Mutations in a minibinder against a bacterial CRM domain-containing protein

The target, a bacterial CRM domain-containing protein, has the sequence: MKLSGKEKRKLRAAGNRLKPEVWIGKEGISEGVAETIENSFQTKELVKIKLQENCSLDKNEAAQILAQMITAQVVQIIGNTILLYRPLPEQAEEFLRCCGFLFRTYPKIHQTGG

The starting minibinder, 73 residues long, has the sequence: SQAEIDYNEGMLAGLEQAIIDFKRQTKEYEALQAARGSQANRDMIITLKLAVKRYNPYAKVTKRRIAELKAAQ

Computed backbone of the complex, before any changes:
């Protein structure tokens, strides 16, 4: 089940007060970037990410990649800023509820070049 | 209550199955990378390893919650 409209509005309001924690530049979403975001979600439910002008990824593309890689909901994309939400580990029920459609595994077998 | 225990046990089973699947897929992609390396395979391995790291705390907390519920019964 997805986040409700009420939940999204609350998260967006909270997100407006946040500063970006992670910047994505010309190298895109590196292992280091992904690990930094993952670590932030261990203690936070909301993480704000900013795409720098030299980033070749489109903001929608970046948001989709991050949603899958981090198993997080995209709650807002404004300008070059992406707001991601994921429940804290103490909230396993909420994690499954809001990320349940992301619960499926990635493809089992994959050839190069995909 | 028993209903809460049953619900949390179902969640734990799902979380543990996801971790098993991610670990299995990691091994599959590691084998593909060793046979024929690519950037896409490297990215998938990173993604799957992060998924295991991500899901473990949820499973641990759920196990603790089940233990608490059983103790309160």
């Amino acid at each position: 089940m997805k986040l409700s409209g009420k939940e999204k509005r609350k998260l967006r309001a909270a997100g407006n007060r946040l500063k970006p924690e992670v910047w994505i530049g010309k190298e895109g979403i590196s292992e280091g970037v992904a690990e930094t975001i993952e670590n932030s979600f261990q203690t936070k439910e909301l993480v704000k990410i900013k795409l720098q002008e030299n980033c070749s990824l489109d903001k929608n593309e970046a948001a989709q990649i991050l949603a899958q890689m981090i198993t997080a909901q995209v709650v807002q994309i404004i300008g070059n800023t992406i707001l991601l939400y994921r429940p804290l580990p103490e909230q396993a029920e909420e994690f499954l509820r809001c990320c349940g459609f992301l619960f499926r595994t990635y493809p089992k077998i994959h050839q190069t070049g995909g | 209550s028993q209903a809460e225990i049953d619900y949390n046990e179902g969640m734990l089973a799902g979380l543990e199955q996801a971790i098993i699947d991610f670990k299995r897929q990691t091994k599959e992609y590691e084998a593909l990378q060793a046979a024929r390396g690519s950037q896409a395979n490297r990215d998938m391995i990173i993604t799957l390893k992060l998924a295991v790291k991500r899901y473990n705390p949820y499973a641990k907390v759920t196990k603790r919650r089940i233990a608490e519920l059983k103790a309160a019964q």

The site includes an acidic target helix carrying Glu31, Ala34, Glu35 and Glu38, a nonpolar patch formed by Ile65, Met69 and Ile70, and a stretch from Arg86 to Tyr106. All structures here are predicted, and the changes in binding come from a model's assessment of them, not from measurement. Each round mutates the parent sequence, the best binder so far, which is initially the starting design.

Round 1 changes leucine 15 to isoleucine, phenylalanine 22 to valine, arginine 36 to leucine and tyrosine 58 to arginine. Predicted binding is about the same. The binder shifts, and its Arg58 keeps target Phe95 but loses the tyrosine's contacts around target Pro89. New packing on target Met69 may compensate.

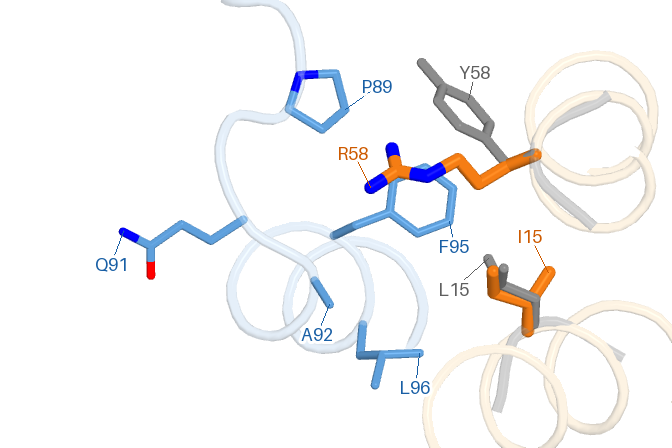
Tyrosine 58 to arginine and leucine 15 to isoleucine near target Pro89, Phe95 and Leu96, with the old binder overlaid on the new pose, old side chains gray, new ones orange and target residues blue. Here and below, any dashes link polar atoms that lie close in one sampled model; the text follows the consensus of the predictions, so the two can differ.

Round 2, methionine 11 to isoleucine with tyrosine 29 to phenylalanine, is comparable by the score. Binder Met11 rests against target Glu93 and Leu96, whereas Ile11 only grazes the target, suggesting that this packing is replaceable.

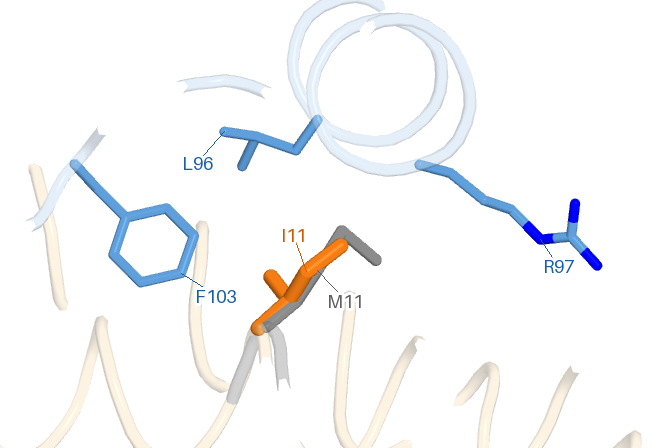
Methionine 11 to isoleucine near target Leu96, Arg97 and Phe103, with the old binder overlaid on the new pose.

Round 3 combines alanine 18 to proline, aspartate 21 to asparagine, arginine 24 to aspartate and leucine 50 to phenylalanine. The variant is predicted to bind far worse and cannot be placed reliably. A ring may not fit where binder Leu50 meets target Ala34 and Glu38, and proline may also disrupt the binder's first helix.

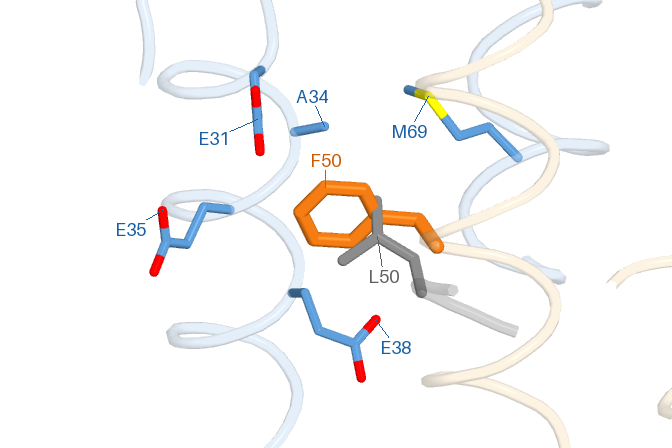
Leucine 50 to phenylalanine near target Ala34, Glu38 and Met69.

In round 4, leucine 32 to lysine and alanine 51 to tyrosine are expected to make little difference. Binder Tyr51 hydrogen-bonds to the backbone of target Gln68 and lies against Met69. However, the pose shifts and binder Tyr58 loses its hydrogen bond to target Pro87, possibly cancelling the gain.

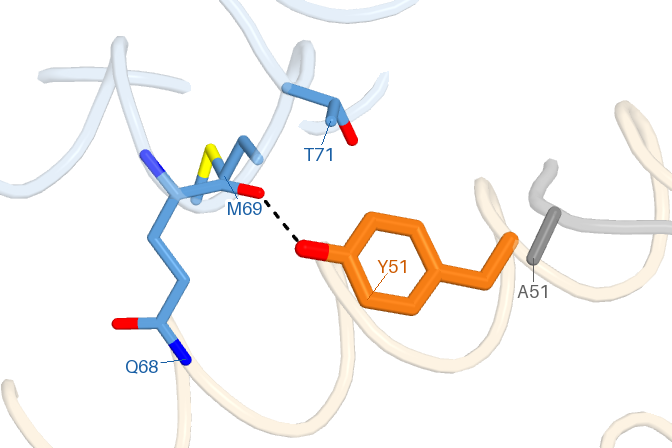
Alanine 51 to tyrosine near target Gln68, Met69 and Thr71.

Round 5 pairs glutamine 25 to isoleucine with tyrosine 29 to phenylalanine, and predicted binding holds level. Binder position 25 loses contact with target Tyr106. The salt bridge from binder Lys53 to target Glu35 gives way to one from binder Lys49 to target Glu31, perhaps an even exchange.

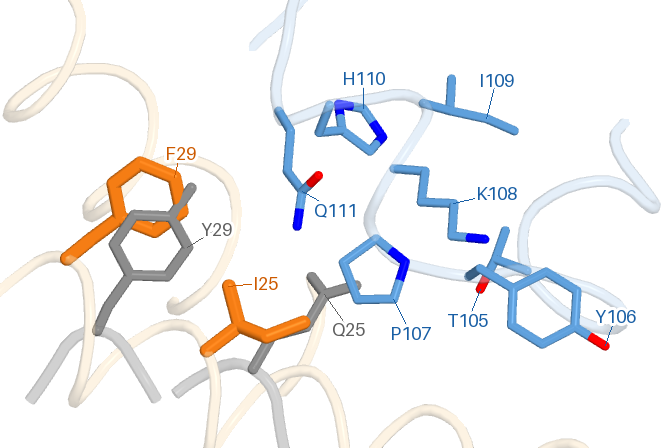
Glutamine 25 to isoleucine and tyrosine 29 to phenylalanine near target Tyr106, Pro107 and Ile109.

Round 6 changes tyrosine 29 to tryptophan and serine 38 to valine, roughly a tie by the score. The larger ring settles against target Ile109, but binder Arg54 and Tyr55 lose some packing, which may offset it.

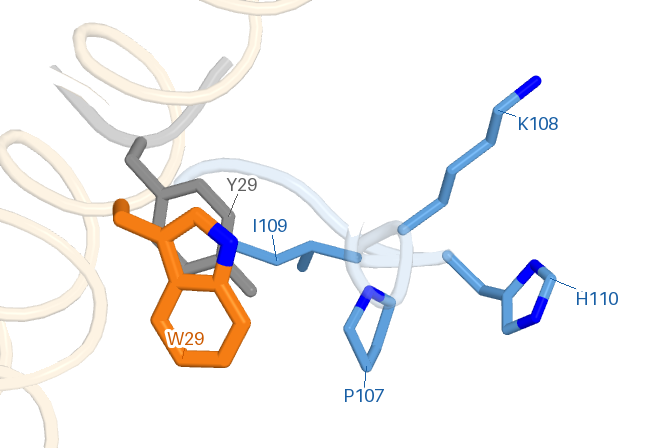
Tyrosine 29 to tryptophan near target Pro107, Lys108 and Ile109.

Round 7 introduces alanine 18 to aspartate, isoleucine 46 to arginine, arginine 54 to threonine and tyrosine 58 to tryptophan. Together they are expected to hurt greatly, and no dependable pose emerges. In the parent, Arg54 forms a salt bridge with target Glu38 and hydrogen-bonds to the target backbone at Met69 and Ile70. Short, uncharged threonine is unlikely to replace it, although the other mutations may contribute.

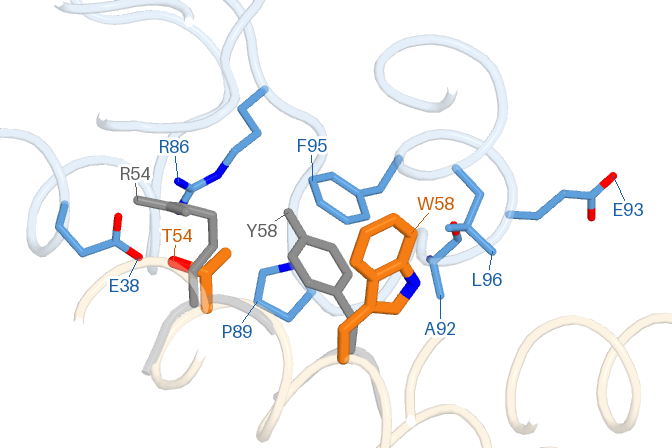
Tyrosine 58 to tryptophan and arginine 54 to threonine, overlaid on the earlier pose near target Glu38, Arg86 and Pro89.

Round 8 changes leucine 15 to glutamine, arginine 24 to glutamate, glutamine 25 to asparagine and arginine 36 to tyrosine. The variant is predicted to bind about as well as the parent. Binder positions 15 and 25 give up their packing against target Leu96 and Tyr106, so these contacts appear dispensable.

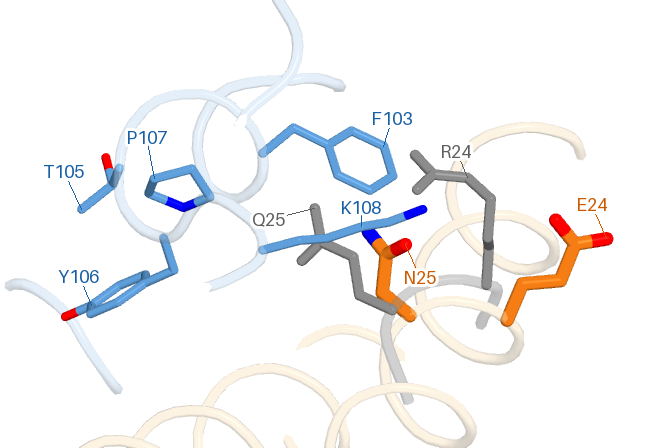
Glutamine 25 to asparagine and arginine 24 to glutamate near target Tyr106 and Lys108.

Round 9 combines tyrosine 7 to tryptophan, aspartate 21 to tyrosine, arginine 54 to lysine and tyrosine 58 to phenylalanine. It is inferior by the score, and its placement is uncertain. Lysine keeps the charge but lacks arginine's spread of hydrogen-bond donors, while phenylalanine lacks a hydroxyl to bond with target Pro87. Either loss could matter.

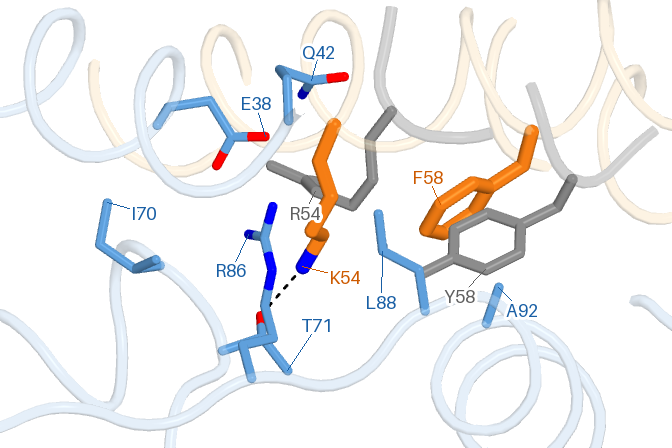
Arginine 54 to lysine and tyrosine 58 to phenylalanine near target Glu38, Ile70 and Arg86.

In round 10, aspartate 21 to glutamate and leucine 50 to glutamine give far worse predicted binding, with no trustworthy pose. Binder Asp21 has no consistent target contact and its replacement is conservative, so the likelier cause is a polar amide in the space that leucine fills.

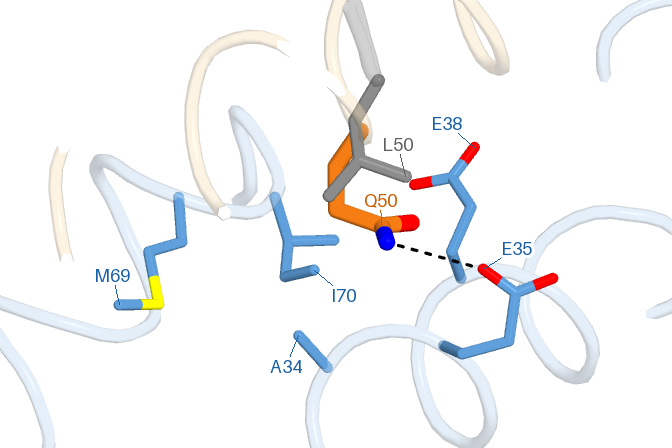
Leucine 50 to glutamine near target Ala34, Glu38 and Ile70.

Round 11 changes threonine 26 to isoleucine, aspartate 43 to tyrosine, lysine 53 to isoleucine and proline 57 to valine. The variant is far superior by the score and becomes the parent sequence. In a shifted pose, binder Tyr43 covers target Ile65 and Met69, where aspartate had no lasting contact. Binder Ile53 trades the salt bridge with target Glu35 for packing against Glu38. Binder Val57 keeps target Pro89 and adds Gln42, while binder Ile26 makes no consistent contact. Greater nonpolar burial and removal of a proline from the second helix are both plausible benefits, but no mutation is tested alone.

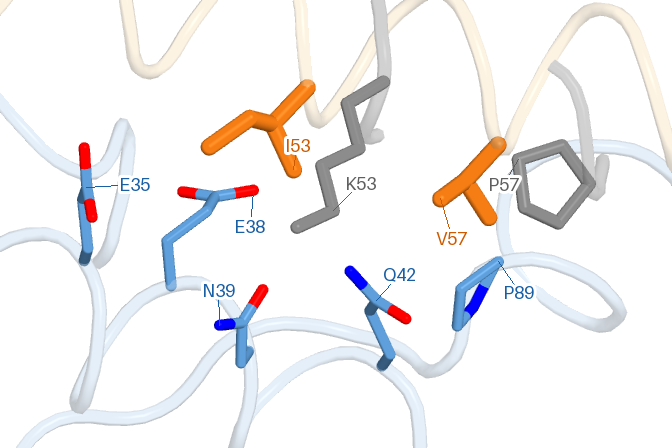
Lysine 53 to isoleucine and proline 57 to valine near target Glu35, Glu38, Gln42 and Pro89.

Round 12, glycine 10 to methionine with tyrosine 55 to phenylalanine, is predicted to bind better, and both mutations join the parent sequence. Binder Met10 has no stable target contact, and position 55 exchanges a slight touch on target Tyr106 for one on Leu102. The benefit may be indirect: the pose moves, and binder Arg54 regains packing on target Glu38 and hydrogen bonds to the Met69 and Ile70 backbone. Replacing glycine may also steady the first helix.

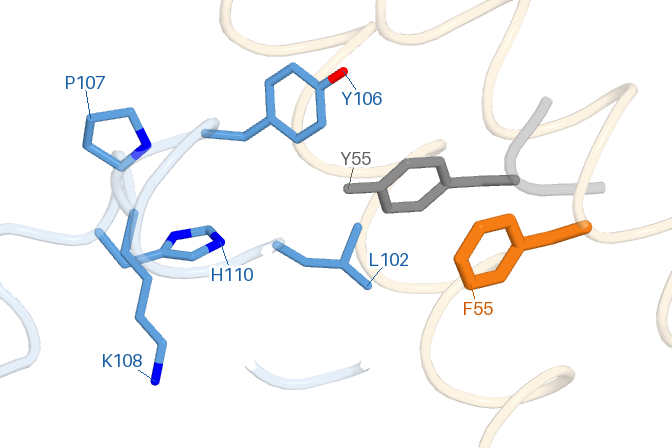
Tyrosine 55 to phenylalanine near target Leu102 and Tyr106.

In round 13, glutamine 2 to asparagine and aspartate 6 to glutamate are expected to be neutral. Neither position engages the target before or after.

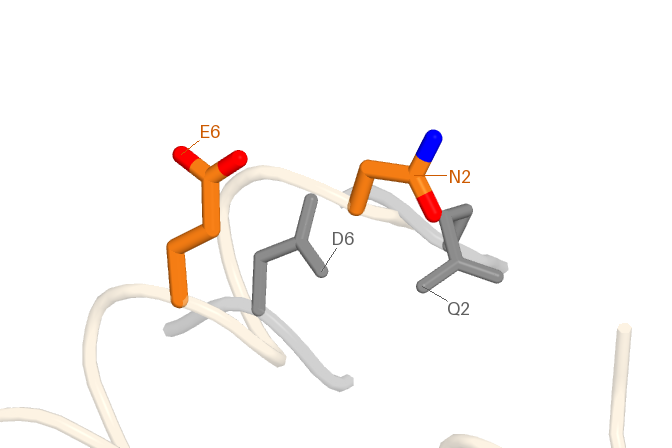
Glutamine 2 to asparagine and aspartate 6 to glutamate, with no target residue close enough to draw.

Round 14 pairs tyrosine 29 to isoleucine with threonine 47 to isoleucine and is far inferior by the score. Binder position 47 still meets target Met69, and position 29 has no regular contact in either design, so the contacts do not explain the drop.

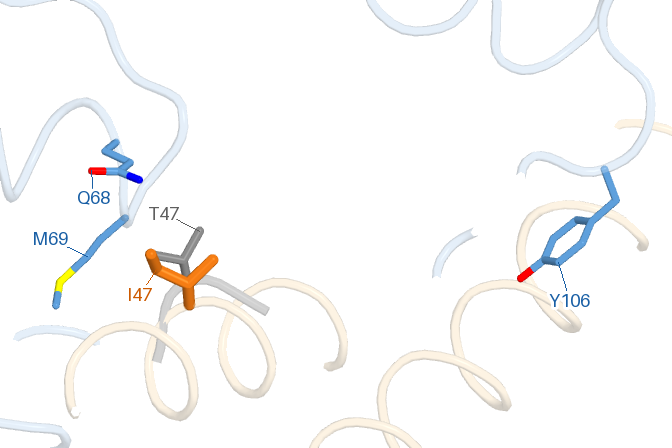
Threonine 47 to isoleucine near target Gln68, Met69 and Tyr106.

Round 15 introduces phenylalanine 22 to tyrosine, glutamine 25 to valine, glutamate 28 to leucine and arginine 54 to glycine. Predicted binding is far worse. Glycine forfeits the salt bridge to target Glu38 and the hydrogen bonds to the target backbone. New packing by binder Tyr22 on target Leu102, and by binder Phe55 on target Phe95 and Leu96, apparently cannot compensate.

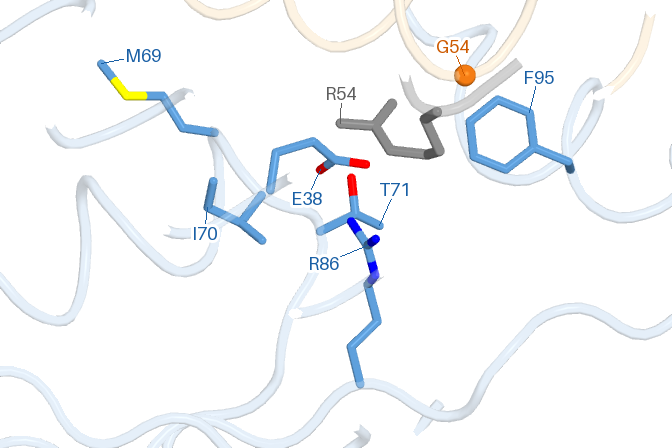
Arginine 54 to glycine near target Glu38, Met69 and Ile70.

In round 16, leucine 48 to histidine and leucine 50 to tyrosine are expected to hurt severely, and the model cannot settle on a pose. The parent's Leu48 has no persistent contact, but its Leu50 sits among target Ala34, Glu35, Glu38, Met69 and Ile70. Tyrosine is probably too bulky for this space.

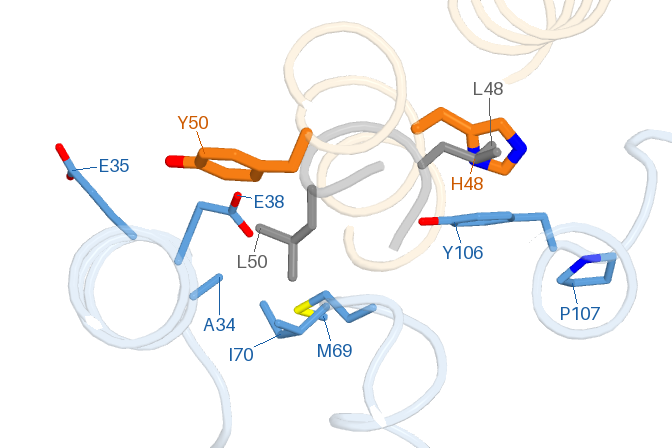
Leucine 50 to tyrosine and leucine 48 to histidine near target Ala34, Glu38, Met69 and Tyr106.

Round 17 changes glutamine 2 to asparagine and alanine 51 to arginine, leaving predicted binding essentially unchanged. Neither the old nor the new side chains hold a contact with the target.

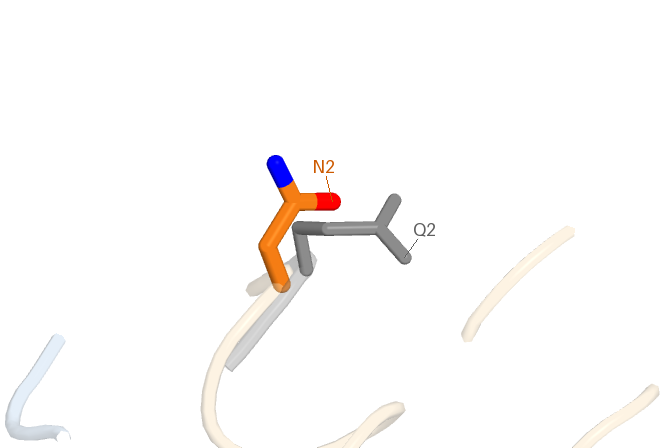
Glutamine 2 to asparagine, with the old binder overlaid on the new pose and no target residue in range.

Round 18 combines tyrosine 29 to leucine, methionine 44 to phenylalanine, lysine 49 to alanine and valine 61 to isoleucine. By the score it is far inferior. Binder Ala49 cannot form the salt bridge to target Glu31, and binder Ile61 loses valine's contact with target Glu90. These losses may be responsible, although this variant, like that of round 14, also removes the ring at binder position 29.

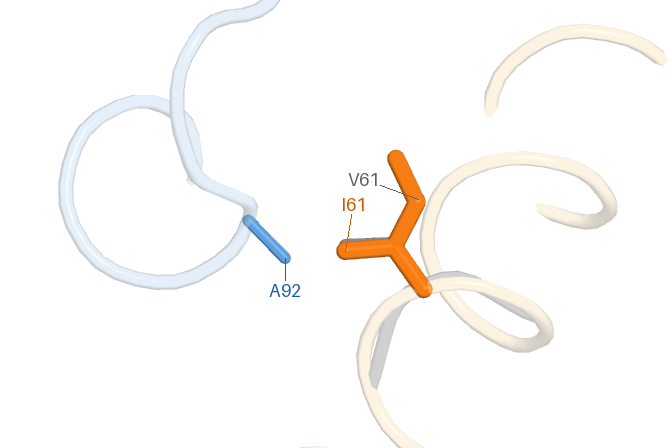
Valine 61 to isoleucine near target Ala92, with the old binder overlaid on the new pose.

Round 19 changes arginine 24 to alanine, glutamate 30 to lysine, arginine 42 to histidine and phenylalanine 55 to tyrosine. The variant is predicted to bind worse. Binder His42 loses arginine's hydrogen bond to the backbone of target Ile29. The pose also shifts, and binder Arg54 loses its bonds to the target backbone. This mirrors round 12 and suggests, without isolating it, that Phe55 helps position Arg54.

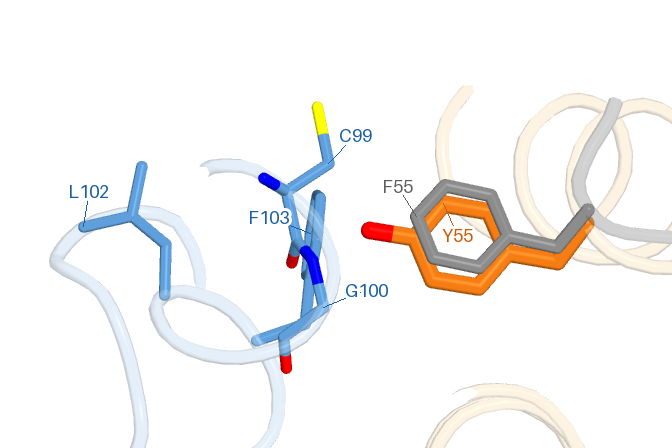
Phenylalanine 55 to tyrosine near target Leu102 and Phe103.

The best design is that of round 12, carrying Met10, Ile26, Tyr43, Ile53, Phe55 and Val57. It has a confidently modelled interface and is predicted to bind far better than the start. Its sequence is: SQAEIDYNEMMLAGLEQAIIDFKRQIKEYEALQAARGSQANRYMIITLKLAVIRFNVYAKVTKRRIAELKAAQ

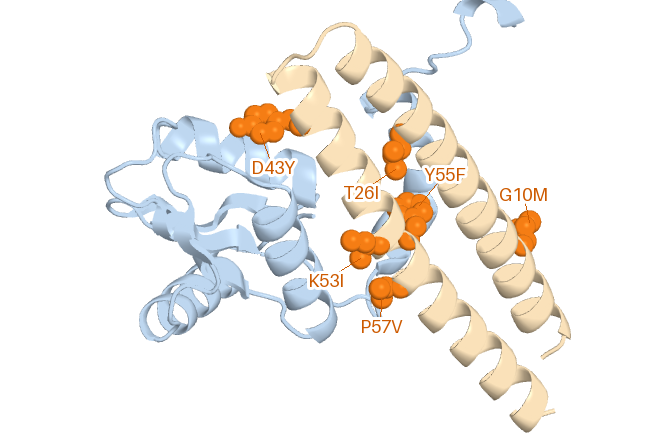
The final complex, with the target pale blue, the binder pale orange and side chains that differ from the start as orange spheres.

The predictions favor an interface carried by the binder's second helix and centered on Leu50 and Arg54. Position 50 appears to need a medium-sized aliphatic side chain between the target's acidic helix and its Met69 and Ile70. Position 54 appears to need arginine, which reaches both target Glu38 and the target backbone. Around them, the favored binder covers target Met69 with Tyr43, Ile46 and Thr47, and lays nonpolar Ile53 and Val57 against target Glu38 and Gln42, respectively. At one end, binder Arg42 and Lys49 supply polar links to target Ile29 and Glu31. At the other, binder Tyr58 and Val61 rest on target Pro89 and Glu90.

Because mutations always come in groups, single-position preferences remain inferences. On that basis, the predictions favor keeping phenylalanine at binder position 55 and an aromatic residue at 29, and show little return from extra first-helix contacts. They argue against aromatic or polar residues at binder position 50, replacement of Arg54, loss of Arg42 or Lys49, and proline within the helices.